# Swapping side chains on a nanobody against a DUF2283 protein

The target is a bacterial DUF2283 domain-containing protein.

Target sequence: MKAEYDKETDTLTITLRNARVKESDEVRPGVIADFGYDGGVVGFEILQASKVVEQADEWSRGDSSDIDGQTARSK

Starting nanobody, numbered sequentially along its chain: QLQLVESGGGLVQPGGSLRLSCEASGFILSEYSAYWYRQAPGKQRELVAFITPGGARNYADSVKGRFTISRDNAKNTVYLQMNSLRPEDTAIYYCAKRNNEVTDRKNYWGKGTPVTVSS

Here is the predicted structure of the unmutated complex.
Amino acid sequence: MKAEYDKETDTLTITLRNARVKESDEVRPGVIADFGYDGGVVGFEILQASKVVEQADEWSRGDSSDIDGQTARSK
Amino acid sequence: QLQLVESGGGLVQPGGSLRLSCEASGFILSEYSAYWYRQAPGKQRELVAFITPGGARNYADSVKGRFTISRDNAKNTVYLQMNSLRPEDTAIYYCAKRNNEVTDRKNYWGKGTPVTVSS
């Protein structure tokens, strides 16, 4: 399971498994579910994550540093 | 070669309407979810609406009932019809598509088209 925060959009992307996304739906305000070709959940996207997720700004550093290419630095 | 080009922005009075267009080239837009985001000065980009390959349409609560996303596959174009515009809708509006592979879930952004709602 991976979590990546995009500071530009204030969106936390949670990936549960490595599958291609076929379809998406906003299942609750600010919560998008991504579905694969088997109909199962692939991940979630949490909008306005800084207002919902405790310590969301810490995931910014993880997003940058957890990319093993060691490009910490968003553009 | 991949491009998203927005158009249709401008200055409009409160209560007015605008229709934004986003034309894609270099790929088939309908194979992806297409998104409209907006960014007011000093703020992060905010999701406004998106349309999925299956045709499902989703809207931020702040625009529900006022904005409509639609798509014309023959023109490889997605639209945002904005009605009952308010000053808080003032922003640069960006079209985006999102990659479907979870290992590369990056947005591809258009250039943006500015919308100003002011008396």

All structures and binding effects here are computed estimates that experiments would still have to confirm.

## T52R and R105Y

Where T52R is made in CDR2 and R105Y in CDR3, the binder's predicted affinity drops sharply. In the starting design, T52 hydrogen-bonds to target E23, and binder R105 forms salt bridges with target D34 and E45. Tyrosine cannot supply that positive charge, which may explain the loss. The variant has no reliable bound structure, however, and either swap could be responsible.

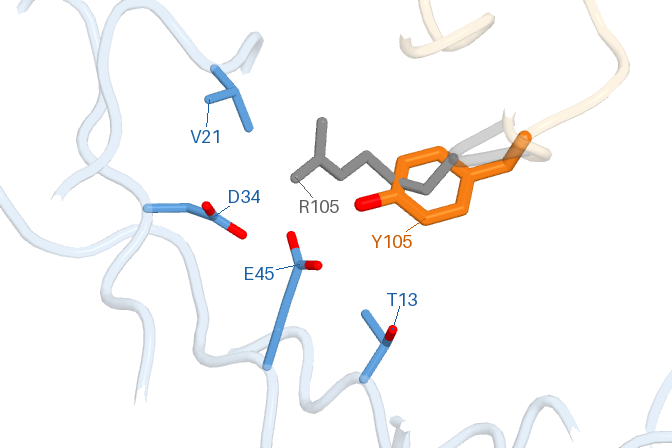
R105Y laid onto the earlier pose, with the old side chain gray, the new one orange, and target T13, V21, D34 and E45 blue. Dashes in these pictures mark polar contacts in a single prediction; a bond that most other predictions lack is treated as absent in the text.

## P53N, N100M and R105N

When P53N in CDR2 is modeled with N100M and R105N in CDR3, the complex is strongly destabilized. Binder P53 only grazes target K22 and E23, while binder N100 makes a backbone-to-backbone hydrogen bond with target V21. The new contacts are uncertain, but removing the charge of binder R105 is again a plausible cost.

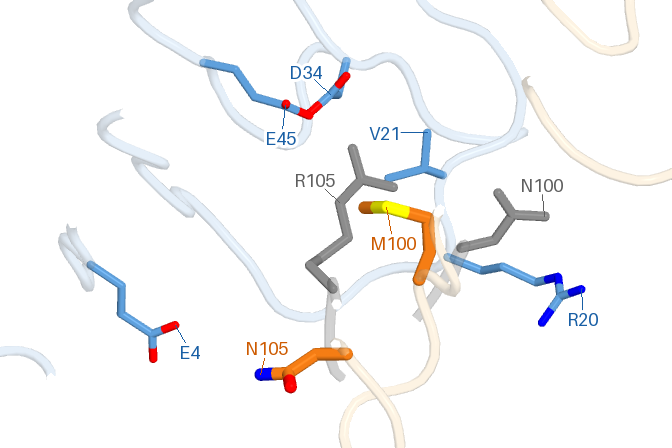
N100M and R105N laid onto the earlier pose, near target R20, V21, D34 and E45.

## N58D, Y59A and N100S

When N58D and Y59A in CDR2 and N100S in CDR3 are introduced, predicted binding declines steeply. Binder N58 hydrogen-bonds to the backbone of target E26, a residue that binder Y59 just brushes. An aspartate there would put one negative charge beside another. Repulsion is only a guess, since the variant cannot be placed with confidence.

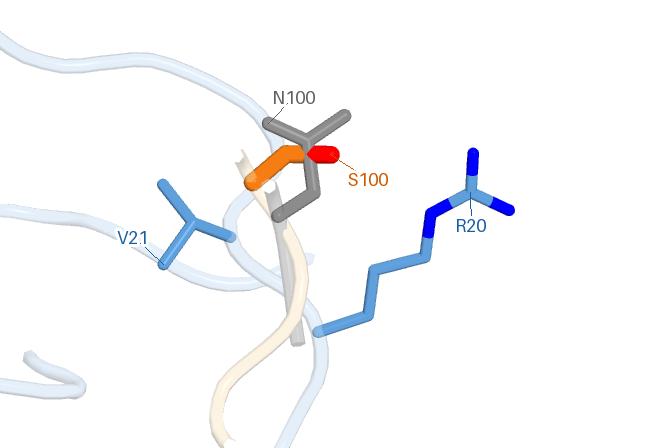
N100S beside target R20 and V21.

## N100V, V102E and R105Y

Where CDR3 takes N100V, V102E and R105Y, the expected affinity falls a long way. Binder V102 originally rests against target T15 and N18. Glutamate brings a charge to that spot, and losing the arginine makes the loop more negative still, probably a poor match for this acidic surface. No dependable pose emerges to check the idea.

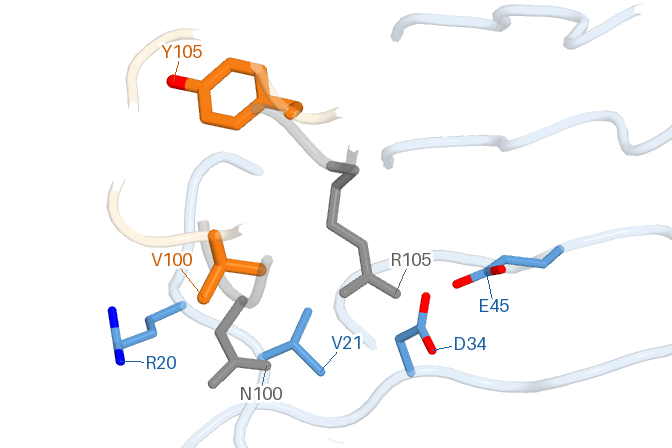
R105Y and N100V laid onto the earlier pose, with target R20, V21, D34 and E45.

## E101Q and N107T

When the CDR3 swaps E101Q and N107T are modeled, the complex is destabilized. Binder E101 forms a salt bridge with target R20, whereas binder N107 hardly reaches target T9. Glutamine keeps glutamate's shape without its charge, so the salt bridge is the likelier loss, though the variant's binding mode is unresolved.

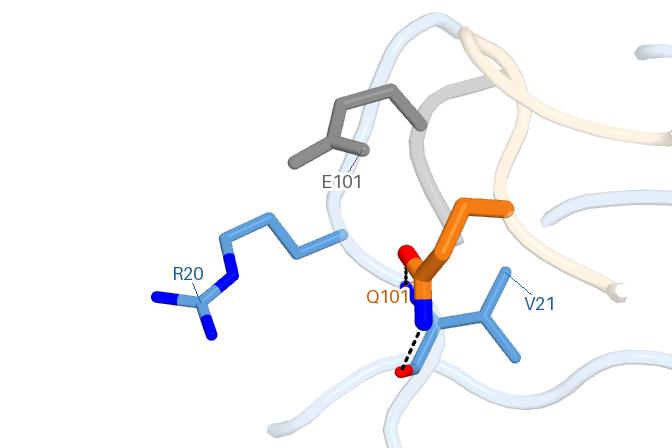
E101Q beside target R20 and V21.

## F50R, N58P and N100S

When F50R and N58P enter CDR2 and N100S enters CDR3, computed binding weakens greatly. Binder F50 lies against target I32, a hydrophobic pairing that arginine would struggle to reproduce. Proline also lacks the amide side chain that binder N58 offers near target E26. Either could matter, but the model finds no convincing placement for this variant.

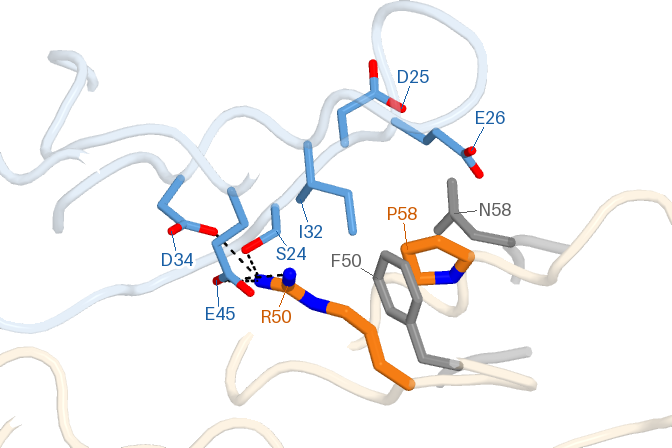
F50R and N58P with target S24, D25, E26 and I32.

## E101D and R105W

Where E101D and R105W are made in CDR3, predicted affinity falls. Aspartate keeps the charge that pairs with target R20 but has a shorter reach. Tryptophan offers bulk where target D34 and E45 had a positive partner. Both swaps may disturb salt bridges, although the new pose is uncertain. The working design is still the starting sequence.

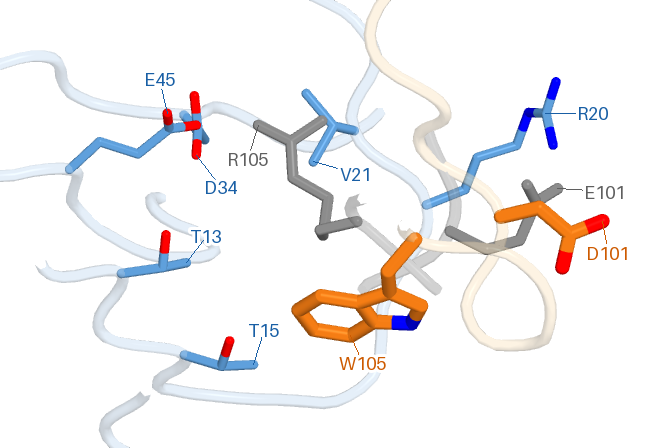
R105W and E101D laid onto the earlier pose, near target R20, V21, D34 and E45.

## G54R and V102M

When G54R in CDR2 and V102M in CDR3 are modeled, the complex is strongly stabilized. Binder G54 offers target E23 only a backbone hydrogen bond. Arginine keeps that bond and adds packing and a salt bridge with the same residue.

Binder M102 retains valine's contact with target T15, reaches target V21 and V42, and makes a backbone-to-backbone hydrogen bond with target A19. Next door, binder T103 settles against target N18. A longer, flexible hydrophobic side chain seems to suit this patch, though neither swap can be credited alone. Both join the working design.

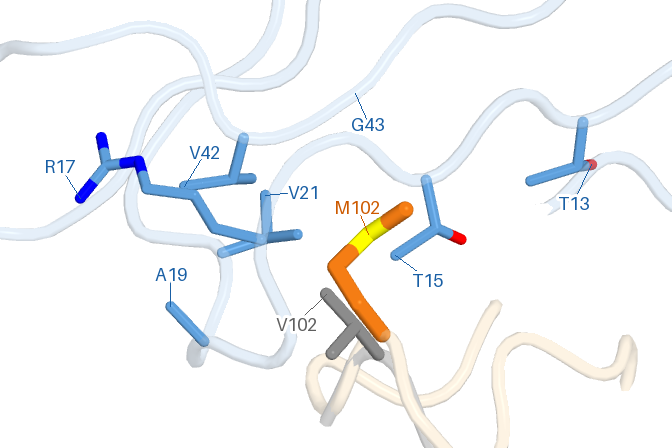
V102M among target T15, A19, V21 and V42.

## S33N and P53I

When S33N in CDR1 and P53I in CDR2 are introduced into the working design, predicted binding declines sharply. Both positions go from marginal to closer contact: binder N33 hydrogen-bonds to target S24, and binder I53 leans on target E23. Elsewhere, binder R54 gains a salt bridge with target D25, while hydrogen bonds from binder T52 to target E23 and binder R45 to target E8 disappear. This mixed exchange does not explain so large a drop, and the variant is set aside.

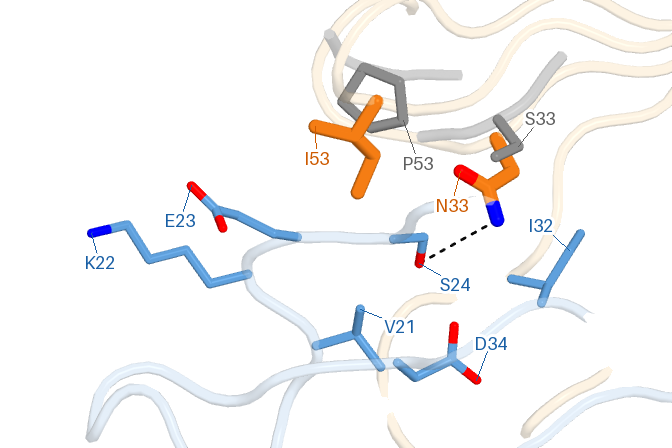
P53I and S33N near target K22, E23 and S24, with the old binder laid onto the new pose.

## F50N, R54K and R105K

Where F50N and R54K are made in CDR2 and R105K in CDR3, computed affinity plunges. Asparagine removes the ring that sits against target E26 and I32. The lysines keep their positive charge but lack arginine's broad, hydrogen-bonding tip, which may matter at target E23, D34 and E45. With three swaps and no trustworthy pose, these effects cannot be separated.

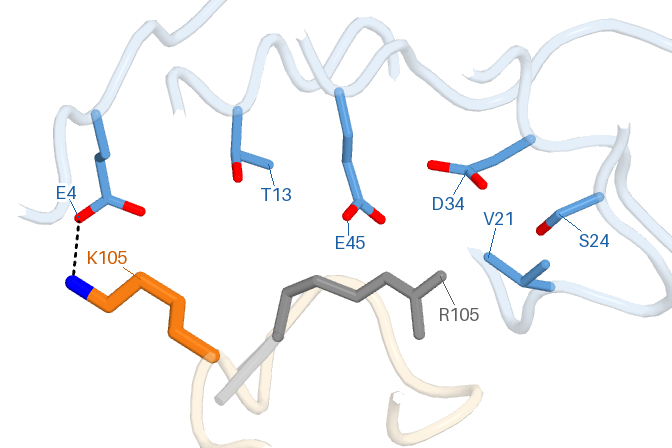
R105K with target T13, V21, D34 and E45.

## T52K, E101Q and M102Y

When T52K in CDR2 is modeled with E101Q and M102Y in CDR3, the complex is heavily destabilized. Lysine replaces a small hydrogen-bonding partner of target E23, and glutamine gives up the charge facing target R20. A rigid tyrosine may also fit less well than methionine among target T15, V21 and V42. The variant's own contacts remain unclear.

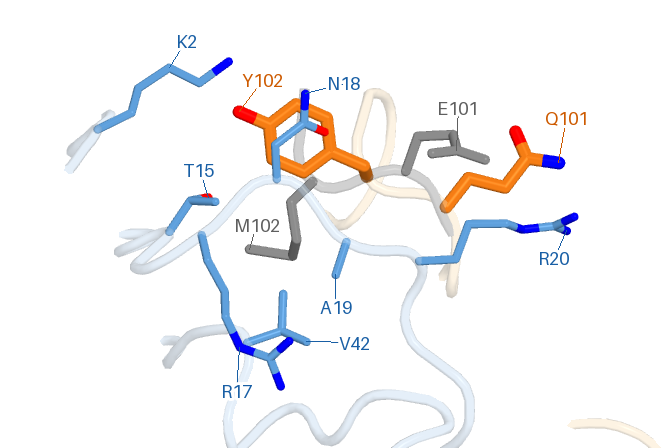
M102Y and E101Q near target T15, A19, R20 and V42.

## A56S and R57I

When A56S and R57I are introduced into the working design's CDR2, binding is predicted to decline. Neither original residue has a lasting contact with the target. Afterward, binder S56 just skims target E23 and binder I57 remains out of steady contact, so the interface offers no clear explanation. The working design stays as it is.

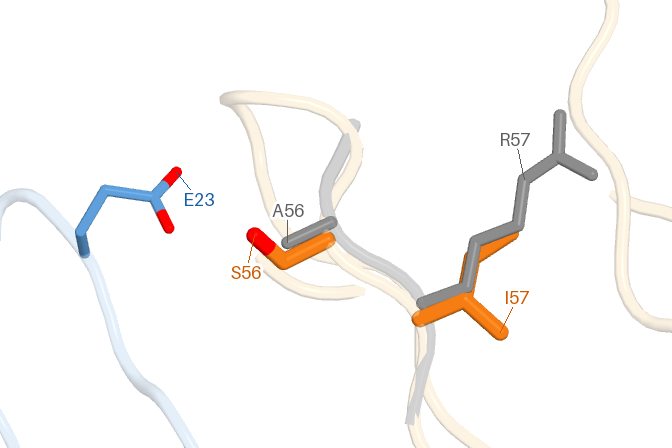
A56S and R57I with target E23.

## S33F and R54K

Where S33F is made in CDR1 and R54K in CDR2, expected affinity drops steeply. The new ring covers target S24, D25 and I32, but binder F50 loses its own contact with that isoleucine. Binder K54 keeps none of arginine's hold on target E23, and binder T52 loses its hydrogen bond there too. The bulky ring may be displacing CDR2, lysine may be a poor substitute, or both.

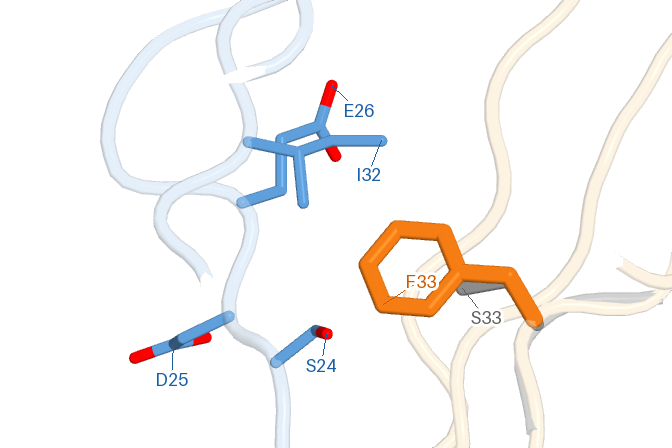
S33F with target S24, D25, E26 and I32, the old binder laid onto the new pose.

## S33F, T52K and N100Y

When S33F, T52K and N100Y are modeled, one in each CDR, the complex becomes far less stable. Binder N100 had been lying against target R20 and pairing with the backbone of target V21, while binder S33 and T52 sat by target S24 and E23. Every replacement is larger, so crowding along this stretch is possible, but there is no reliable structure to show it.

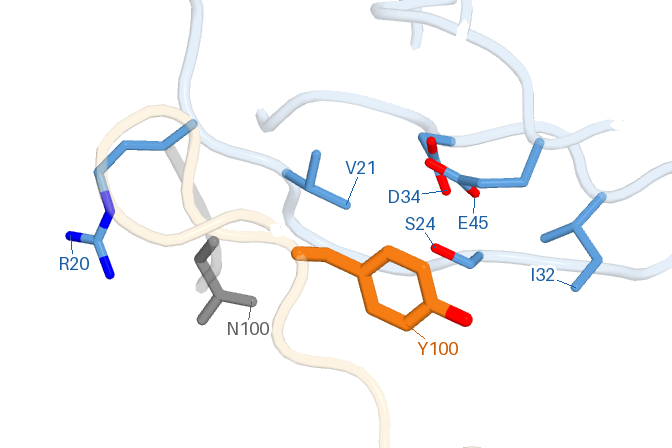
N100Y near target R20, V21, S24 and D34.

## P53I, A56S and N107W

When P53I and A56S in CDR2 and N107W in CDR3 are introduced into the working design, predicted binding improves. All three positions previously had little or no contact. Now binder I53 rests on target E23 and S24, and binder S56 hydrogen-bonds to target D25 and the backbone of target E26. Binder W107 covers target T9 and T11 and hydrogen-bonds to target D6, a natural role for a large ring bearing an NH group.

Binder Y35 and Y37 also gain hydrogen bonds, while binder R45 loosens its contact with target E8. P53I and A56S each appeared in a losing variant, which makes the tryptophan a tempting explanation, but nothing isolates it. All three carry forward.

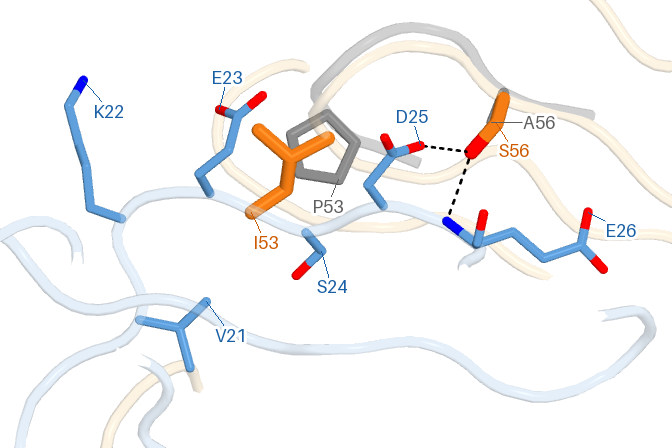
P53I and A56S along target E23, S24, D25 and E26, with the old binder laid onto the new pose.

## S33N, A34M and T103A

Where S33N and A34M are made in CDR1 and T103A in CDR3, predicted affinity climbs. Serine scarcely reached target S24, but the longer binder N33 hydrogen-bonds to both target S24 and E45. Binder position 34 has no steady target contact before or after, and binder A103 keeps threonine's packing against target N18.

The new hydrogen bonds are a plausible source of the gain. Yet S33N was also part of an earlier heavy loss, so its value may depend on the surrounding residues. All three swaps enter the working design.

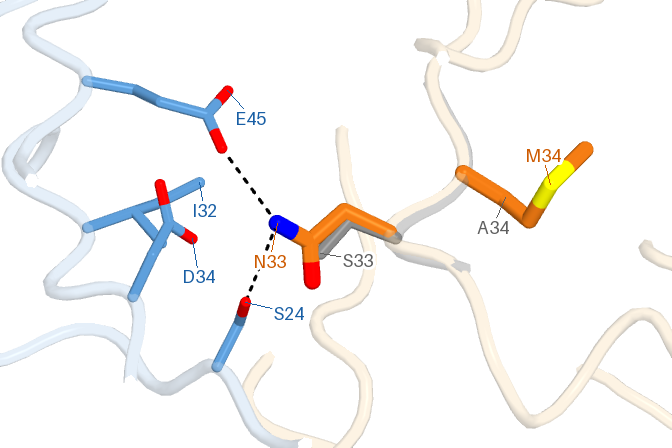
S33N and A34M with target S24, I32, D34 and E45.

## N100E, M102N and W107Y

When the CDR3 swaps N100E, M102N and W107Y are modeled, the complex is severely destabilized. Binder E100 preserves the backbone bond to target V21 but brings a negative charge close to target D34 and E45. Binder N102 gives up methionine's packing and its backbone bond to target A19, leaving only a faint touch on target N18. Binder Y107 still contacts target T9 and T11 but no longer bonds to target D6. Repulsion and lost hydrophobic packing probably both contribute, and none of these swaps is kept.

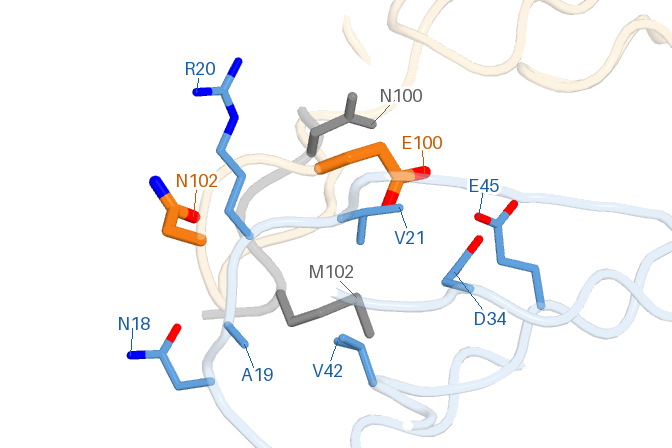
M102N and N100E among target N18, A19, V21, D34, V42 and E45.

## The resulting design

The best design overall carries S33N, A34M, P53I, G54R, A56S, V102M, T103A and N107W. It is predicted to bind far better than the starting nanobody, and its interface is modeled with confidence.

Final sequence: QLQLVESGGGLVQPGGSLRLSCEASGFILSEYNMYWYRQAPGKQRELVAFITIRGSRNYADSVKGRFTISRDNAKNTVYLQMNSLRPEDTAIYYCAKRNNEMADRKWYWGKGTPVTVSS

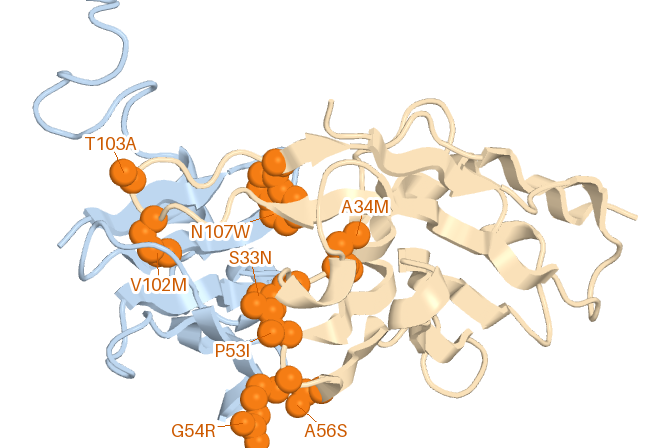
The whole final complex, with the target pale blue, the binder pale orange, and side chains that differ from the start as orange spheres.

## What this target wants from a binder

The predictions favor matched charges on a largely acidic surface. Binder R54 pairs with target E23, binder R98 with target E45, and binder R105 with target D34 and E45. In the other direction, an acidic binder E101 meets target R20.

They also favor well-placed hydrophobic side chains: a flexible methionine at binder position 102 against target T15, V21 and V42, an aromatic F50 over target I32, and a tryptophan at binder position 107 across target T9 and T11. Binder I53 adds packing along target E23 and S24, and the binder's framework residues Y37 and W109 rest against target T9.

Around these, compact polar residues appear to fit best. Binder N33, T52, S56 and N58 hydrogen-bond along target S24 to E26, and the backbones of binder N100 and M102 pair with target V21 and A19.

The modeled losses argue against replacing binder R54 or R105, even with lysine, or neutralizing binder E101. They also discourage acids at binder positions 58, 100 and 102, polar replacements at 50 and 102, and bulky side chains at 33, 52 and 100. Every variant combines several swaps, so each of these preferences is an inference, and a swap that fares badly in one combination can still belong in another.